# Design review: an antibody Fv against a Streptomyces oxidoreductase C-terminal domain-containing protein

A surface that mixes acids, bases and glycine-rich loops poses an awkward problem: a binder has to match each charge locally while gripping stretches that offer little besides backbone. This site, on an oxidoreductase C-terminal domain-containing protein from Streptomyces, was such a surface. Every structure and outcome here was computed by a prediction model, and none was measured in an assay.

Target, possibly a single domain of the protein: MPGNTLTLRGTSGGGDGWSVCRLRGDRLTAVLAVDRPRDLAQARRLITAATPVDPGRIADPDAPLKTAARAAVGEAVGAV

Starting Fv: VH: EVQLVESGGGLVQPGGSLRLSCAASGFTFSLHSMNWVRQAPGKGLEWVGFIRSKLYGETTEYSTSVKGRFTISRDNSKNTLYLQMNSLRAEDTAVYYCARAKVDIGFVFWGQGTLVTVSS VL: DIQMTQSPSSLSASVGDRVTITCRASSSLDSVHWYQQKPGKAPKLLIYDTSSLQSGVPSRFSGSGSGTDYTLTISSLQPEDFATYYCQQDSYRPYTFGQGTKLEIK

The predicted pose of the binder on its target:
Amino acid sequence: MPGNTLTLRGTSGGGDGWSVCRLRGDRLTAVLAVDRPRDLAQARRLITAATPVDPGRIADPDAPLKTAARAAVGEAVGAV
Amino acid sequence: EVQLVESGGGLVQPGGSLRLSCAASGFTFSLHSMNWVRQAPGKGLEWVGFIRSKLYGETTEYSTSVKGRFTISRDNSKNTLYLQMNSLRAEDTAVYYCARAKVDIGFVFWGQGTLVTVSS
Amino acid sequence: DIQMTQSPSSLSASVGDRVTITCRASSSLDSVHWYQQKPGKAPKLLIYDTSSLQSGVPSRFSGSGSGTDYTLTISSLQPEDFATYYCQQDSYRPYTFGQGTKLEIK
């Protein structure tokens, strides 16, 4: 059954903030954030807009969730 | 309290090598990504690169200016971050800072830096 | 790589002045952070996520902006505010800083 993937960002119990993102395919569907207000805000926008995301980028705890969004100009985001 | 202390700076000839260390305390080192940031004398700040936490495989990323010449590593049993610098050039002359970001906030924790001078 | 361009590169001002420093990014960003650095010292984080004050930073500092244009404002300059200021993006790797704005006593 195609199901949800849970992705941890950061480490619970590490003395810093963390979050868990739920994905279905290339869509972010839920977030739980502890002391990660930037993740909460950005995840809410991605979920509400149903923005396609790169699941590998969601798994990068050192980058804002916004950077996982697919650009309007293509499948990959290139530096200009 | 978080403390970061760099060491290993000094004078080195062009083409030479040098290894910097950063001793960390006051936090669980293995759970955090760690960064190197440098500043040439009288110039601005430049991110050198980082190494991810143990959970994320300790993978590394580098700025374009140092990729292929510099290697970041860590020893979690010693709470120590390293920067191996090879094929050094005059433009690598800088104060090198060890830094840790606080999640979603940016570089909150900095060492005092160690000076590397690349000169004949 | 994202280029961050600060304006002005240097500025002379008097105690009590209102100072505005701008930071322009070569591509749209999520947010920027601002740092203060005094000679011989490591940078100190002032403003994160565009407009949030770091703990211990006086309320005369404020930040704003979106997209490619961001500002740092000091509402009434104090003697201890003479320093160099850097903006920084962490939306995309490599992380990049502006070239700095040196704020000097007039």

Binder residues carry H: for the heavy chain or L: for the light chain, and target residues have no prefix. Numbering is sequential along each chain. Each variant was compared with the parent sequence, meaning the best design at that point.

## H:Y56S

Replacing H:Y56 in CDR-H2 with serine gave a poorer predicted binder. The tyrosine had hydrogen-bonded to the backbone of L8 and G10 and rested against P61. The variant could not be placed reliably, but serine was probably too short to span those contacts.

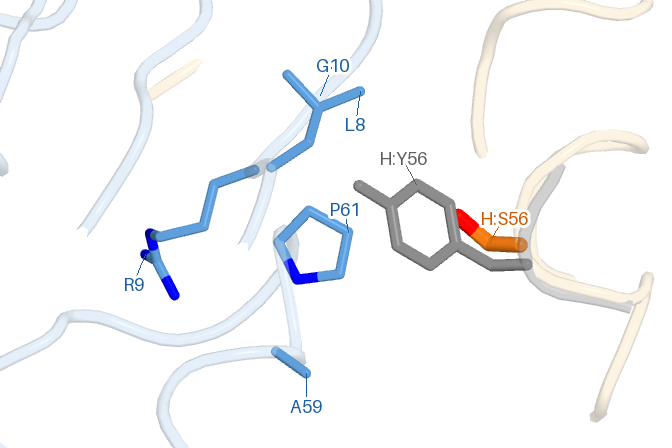
H:Y56S laid onto the parent's pose near L8, G10 and P61, with the old side chain gray, the new one orange and target residues blue. The close-ups each come from a single predicted structure, whose polar contacts are dashed; the text follows the consensus of the predictions, so the two can differ.

## H:R52L

The predicted effect of H:R52L in CDR-H2 was strongly negative. Arginine had formed a salt bridge with D60, and the leucine variant had no dependable pose. Removing a positive charge beside the acidic D60–D62 loop was the likely cost.

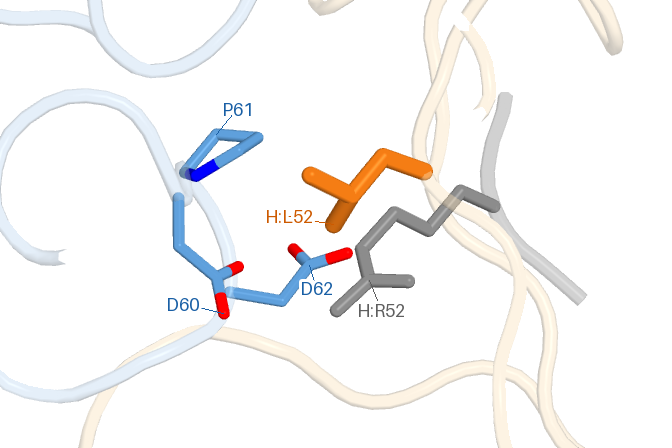
H:R52L beside target D60, P61 and D62.

## L:R93K

L:R93K in CDR-L3 left predicted binding about the same and was not kept. Lysine preserved the salt bridge to D60, lay against D62 and hydrogen-bonded to its backbone, though it also approached the like charge of R57. Either base appeared to serve here.

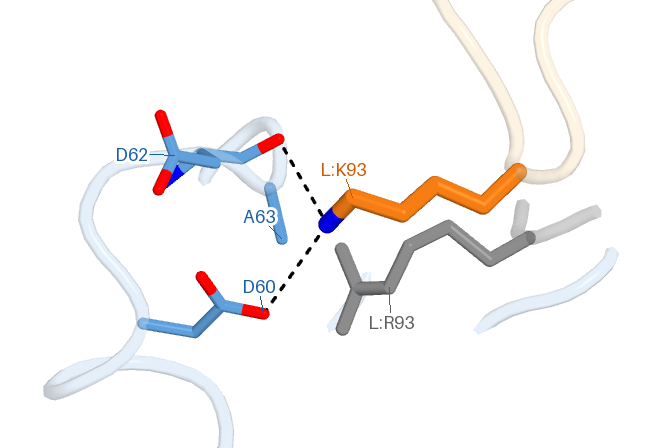
L:R93K with target D60, D62 and A63.

## H:S33R and H:D104H

Together, H:S33R and H:D104H had a neutral predicted effect. In CDR-H1, arginine replaced serine's hydrogen bond to D62 with a salt bridge and packing. In CDR-H3, histidine touched R38 and P64, removing an acid from beside D39 but giving up hydrogen bonds to the R38 and D39 backbone. Other contacts shifted too, including loss of the H:R100 bridge to D16, so gains and losses may have cancelled.

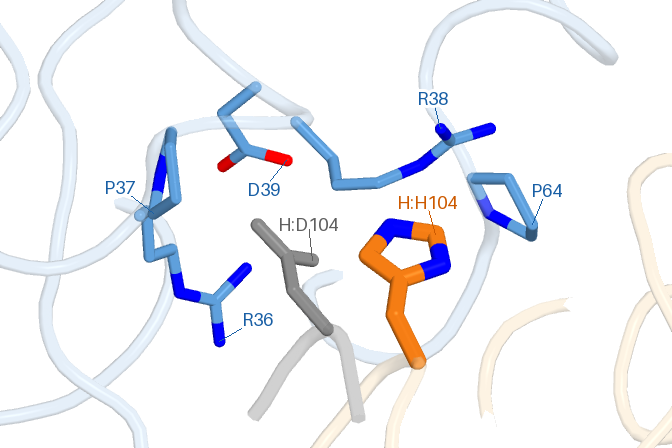
H:D104H among target R36, R38, D39 and P64.

## H:V103N

With H:V103N in CDR-H3, the Fv was neither a better nor a poorer predicted binder. Valine had leaned on D16 and R36; asparagine lay against D16 and D35 and made backbone-mediated hydrogen bonds with D16 and G17. The new bonds may only have repaid the cost of taking an amide out of water.

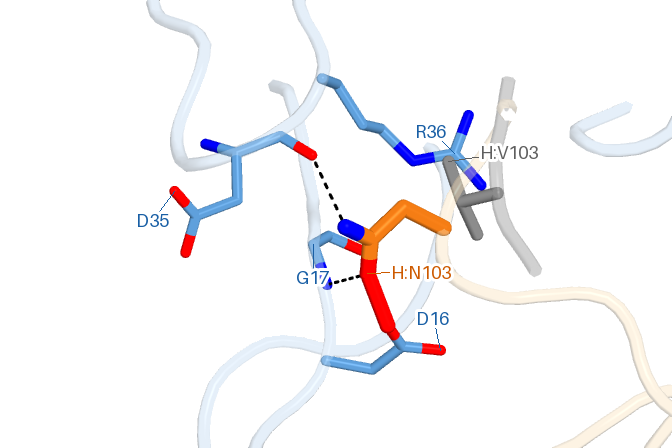
H:V103N near target D16, G17, D35 and R36.

## H:R52E and L:Y92V

Combining H:R52E with L:Y92V produced a far poorer predicted binder. The original residues had paired with D60 and touched T67, respectively, and no trustworthy pose emerged for their replacements. An acid facing an acidic loop was a plausible cause, consistent with H:R52L, but the lost CDR-L3 ring could also have mattered.

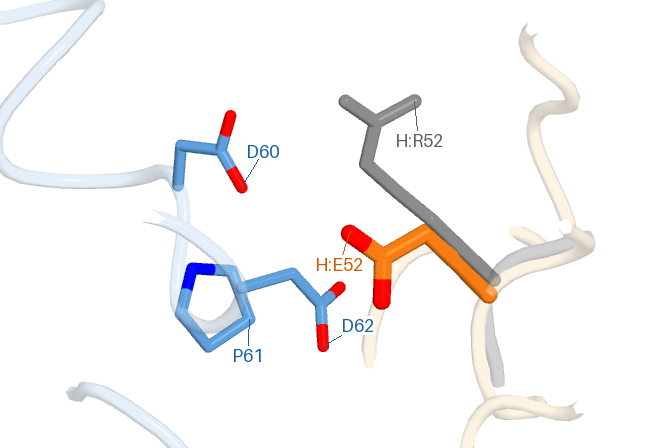
H:R52E laid onto the parent's pose beside D60, P61 and D62.

## H:L31I and H:L55I

The mutations H:L31I and H:L55I made no appreciable difference to predicted binding. H:I31 kept the CDR-H1 contact with T11 and added G14, while H:I55 in CDR-H2 only grazed L8 and T11, much as leucine had. This edge seemed tolerant of altered branching.

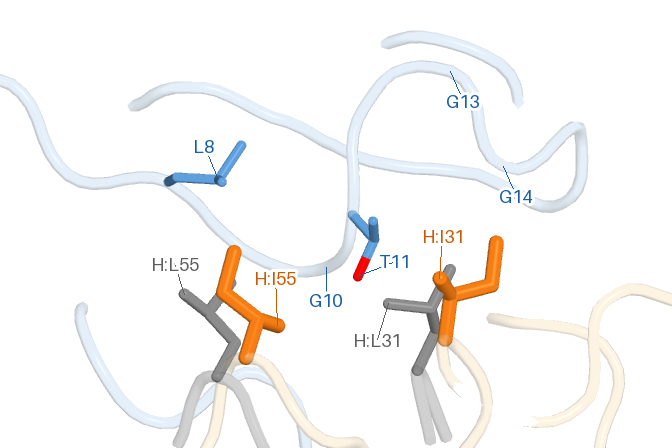
H:L31I and H:L55I with target L8, G10, T11 and G14.

## L:D30E

Lengthening a CDR-L1 acid through L:D30E was neutral in the prediction. The hydrogen bond to Q42 and packing against K66 survived, while the salt bridge moved from R38 to K66 and L:S31 lost its hydrogen bond to R38. Trading one basic partner for another apparently gained nothing.

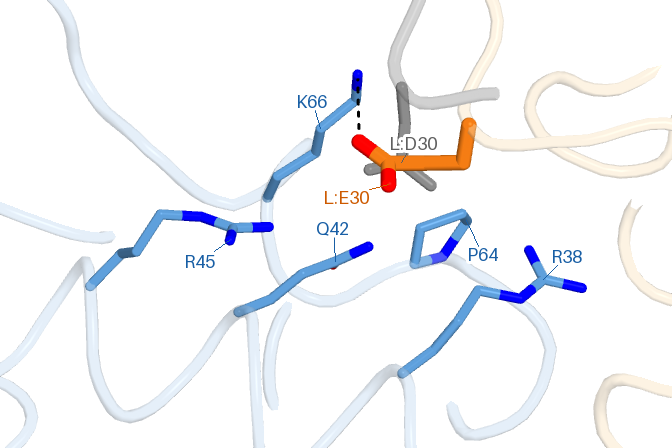
L:D30E among target R38, Q42 and K66.

## H:I105K

H:I105K in CDR-H3 gave a better predicted binder, which replaced the starting design as the parent sequence. Neither side chain held a steady target contact. Elsewhere, L:R93 gained packing against D62, H:D104 no longer sat close to the like-charged D39, and H:R100 lost its bridge to D16. The contacts did not clearly explain the gain; a loop adjustment or longer-range attraction to target acids was possible.

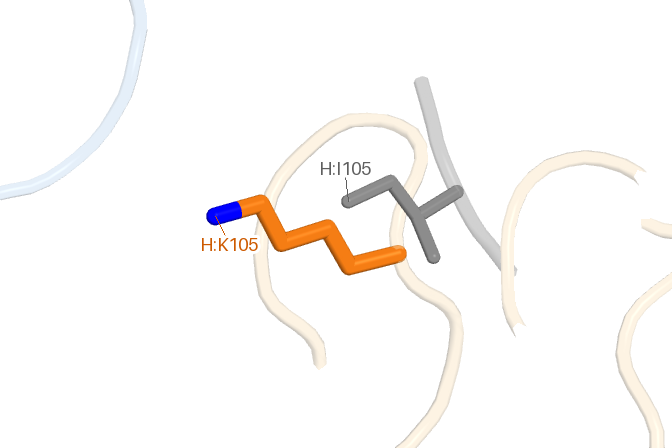
H:I105K, with no target residue close enough to be drawn.

## H:H32R

For H:H32R in CDR-H1, the predicted effect was negative. In the new parent sequence, histidine hydrogen-bonded to the G14 backbone. Arginine instead lay against D16 and formed a salt bridge, while contacts of H:V103 with G17 and L:R93 with D62 disappeared. The added charge pair apparently did not make up for a disturbed fit along the glycine-rich loop.

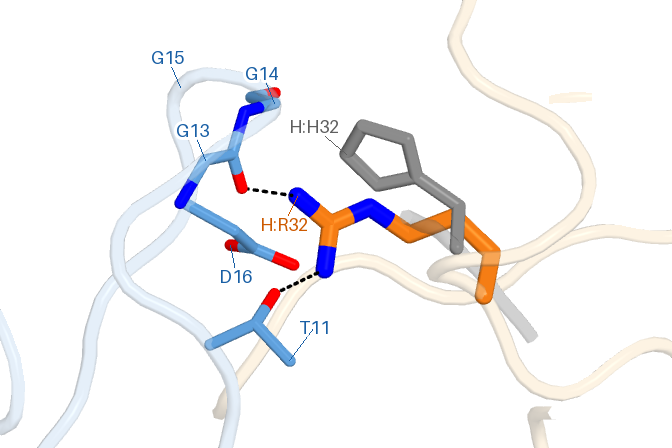
H:H32R beside target G13, G14, G15 and D16.

## H:F50V and L:R93Y

The variant carrying H:F50V and L:R93Y was a much poorer predicted binder. Valine lost the contact that phenylalanine had made with D62 from CDR-H2. Tyrosine touched T67, abandoning arginine's salt bridge to D60 and its contacts with D62. The pose shifted, bringing H:S33 against the acidic loop but breaking the H:R52 bridge to D62. Both mutations removed contacts with that loop, so neither could be blamed alone.

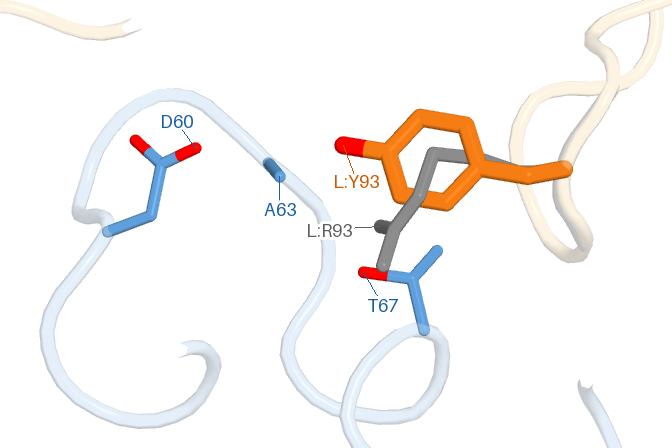
L:R93Y near D60, A63 and T67, with the old binder laid onto the new pose.

## H:Y56F and L:R93K

Pairing H:Y56F with L:R93K had a large negative predicted effect. No reliable pose remained to show the fate of the light-chain contacts with D60 and D62. Phenylalanine lacked the hydroxyl for bonding to the L8 and G10 backbone, and L:R93K alone had been tolerated. That pointed toward the hydroxyl, although H:Y56F was never isolated and the parent sequence had since changed.

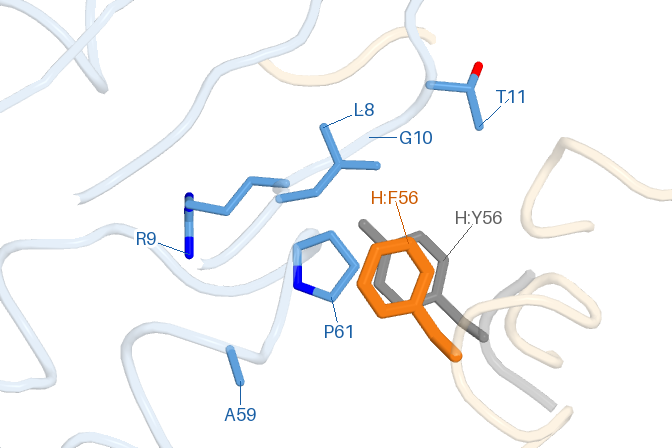
H:Y56F near target L8, G10 and P61.

## L:D30S

Predicted binding held level with L:D30S. Serine gave up the salt bridge that aspartate made with K66 in this parent, but still hydrogen-bonded to Q42 and touched K66, adding P64. Together with L:D30E, this suggested that a polar group able to reach Q42 sufficed, with or without charge.

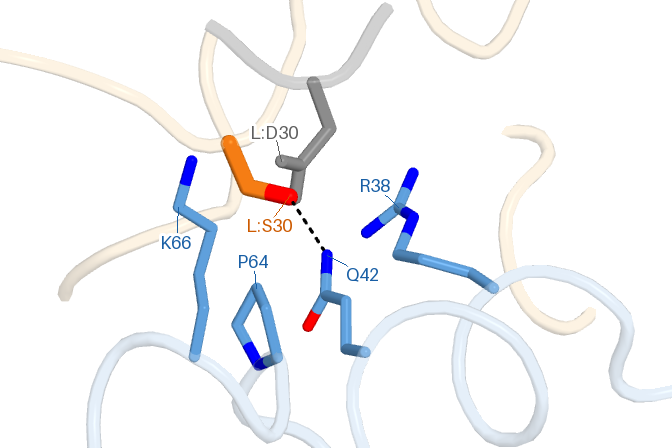
L:D30S with target R38, Q42, P64 and K66.

## H:L55Y

H:L55Y yielded a comparable predicted binder and was not retained. Tyrosine settled against L8 and T11, which leucine had only brushed, but H:L31 lost its own T11 contact. The larger ring seemed to redistribute packing without improving it.

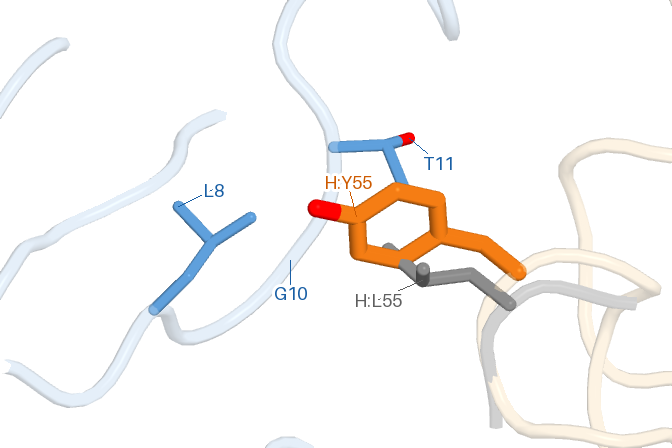
H:L55Y beside target L8, G10 and T11.

## L:R93L

On its own, L:R93L made the Fv a far poorer predicted binder. Leucine could supply neither the salt bridge to D60 nor the hydrogen bond to the D62 backbone, and the variant's placement was uncertain. Since lysine alone had been tolerated, a long, positively charged side chain appeared to be the requirement.

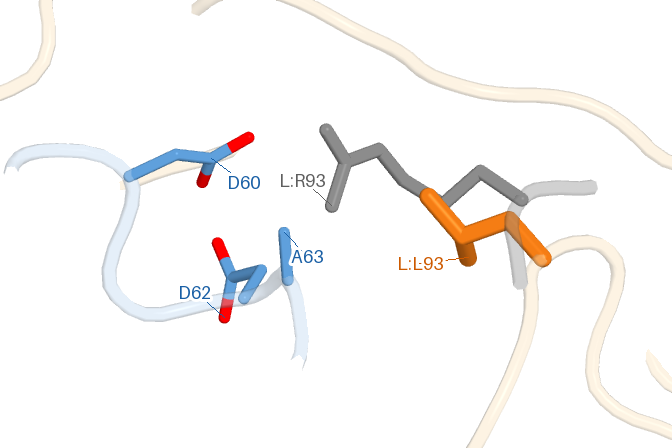
L:R93L near target D60, D62 and A63.

## H:S53D and H:D104Q

The predicted effect of H:S53D with H:D104Q was positive, and both entered the parent sequence. In CDR-H2, aspartate hydrogen-bonded to T11, which serine had scarcely reached. Glutamine kept the packing against R38, extended it to R36, and hydrogen-bonded to D39 and the R38 backbone. A neutral amide plausibly suited these adjacent opposite charges, since it could both donate and accept hydrogen bonds. Neither mutation was tested alone, so the credit stayed with the pair.

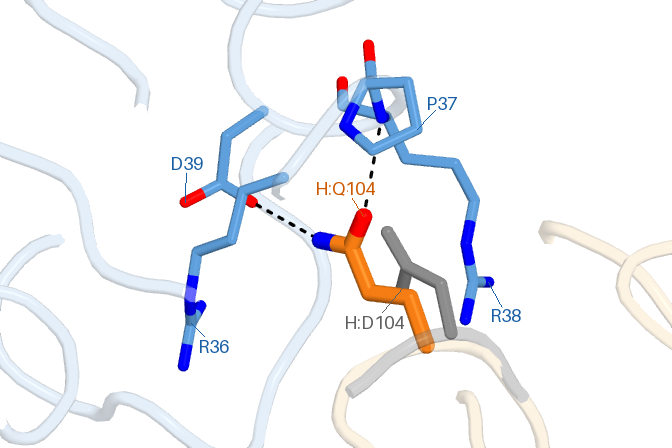
H:D104Q beside target R36, P37, R38 and D39.

## H:L31H and H:K102H

A poorer predicted binder resulted from H:L31H with H:K102H. H:H31 kept leucine's contact with T11 but lost G14, while H:H102 in CDR-H3 remained at the fringe near D16. H:H32 and H:R100 gained interactions with D16, whereas L:D30 lost its K66 salt bridge and R38 packing. Reduced nonpolar contact or the lost positive charge might have contributed, but the two could not be separated.

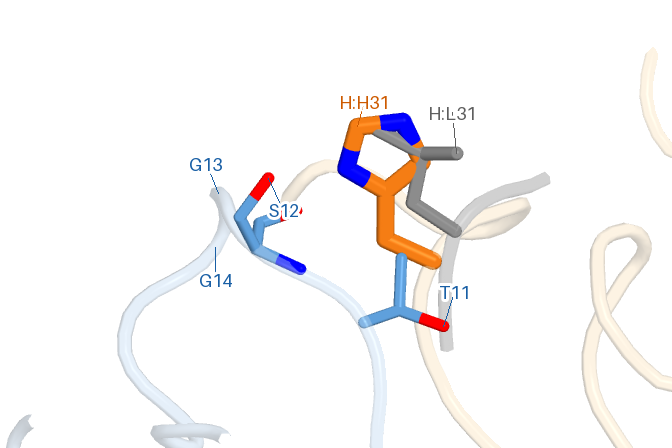
H:L31H along target T11, S12, G13 and G14.

## L:S91A

L:S91A in CDR-L3 produced a better predicted binder and was carried forward. Serine had hardly touched P64, whereas alanine sat against it. A methyl group probably suited the nonpolar proline ring better than a hydroxyl did. The gain came even though L:D30 lost its R38 packing and K66 salt bridge.

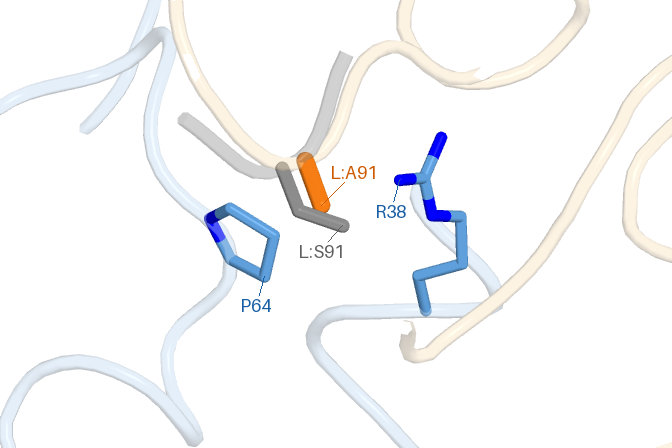
L:S91A near target R38 and P64.

## The design with H:S53D, H:D104Q, H:I105K and L:S91A

The best design overall carried these four mutations and was a far better predicted binder than the starting Fv.

Final Fv: VH: EVQLVESGGGLVQPGGSLRLSCAASGFTFSLHSMNWVRQAPGKGLEWVGFIRDKLYGETTEYSTSVKGRFTISRDNSKNTLYLQMNSLRAEDTAVYYCARAKVQKGFVFWGQGTLVTVSS VL: DIQMTQSPSSLSASVGDRVTITCRASSSLDSVHWYQQKPGKAPKLLIYDTSSLQSGVPSRFSGSGSGTDYTLTISSLQPEDFATYYCQQDAYRPYTFGQGTKLEIK

Its interface was modelled with confidence. In it, H:K105 formed a salt bridge with D35, a contact not seen when that mutation first appeared.

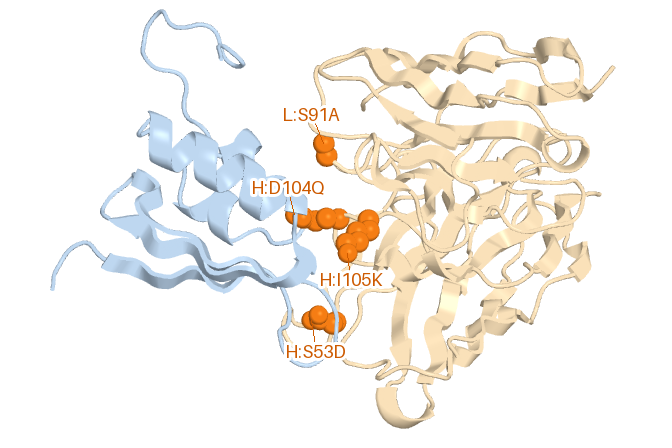
The final complex, with the target pale blue, the binder pale orange and side chains that differ from the start as orange spheres.

## What the predictions favored for this target

The predictions favored positive side chains facing the D60–D62 loop: arginine at H:52, and arginine or possibly lysine at L:93. They also favored tyrosine at H:56, spanning the G10 backbone and P61. The aromatics H:F50 and L:Y92 covered D62 and T67, although their separate importance was not established.

Around these anchors, the preferred additions were lysine at H:105, alanine at L:91 against P64, and the hydrogen-bonding pair H:D53 and H:Q104. Histidine suited H:32 better than arginine did. L:D90 and L:D30 paired with R38 in the final model, but L:30 also accepted glutamate or serine, and H:55 and H:103 tolerated the replacements tried.

The changes to avoid, on these predictions, were removing or reversing the positive charges at the acidic loop, giving up the tyrosine at H:56, and trading a backbone hydrogen bond along the glycine-rich loop for a bulkier side chain's salt bridge.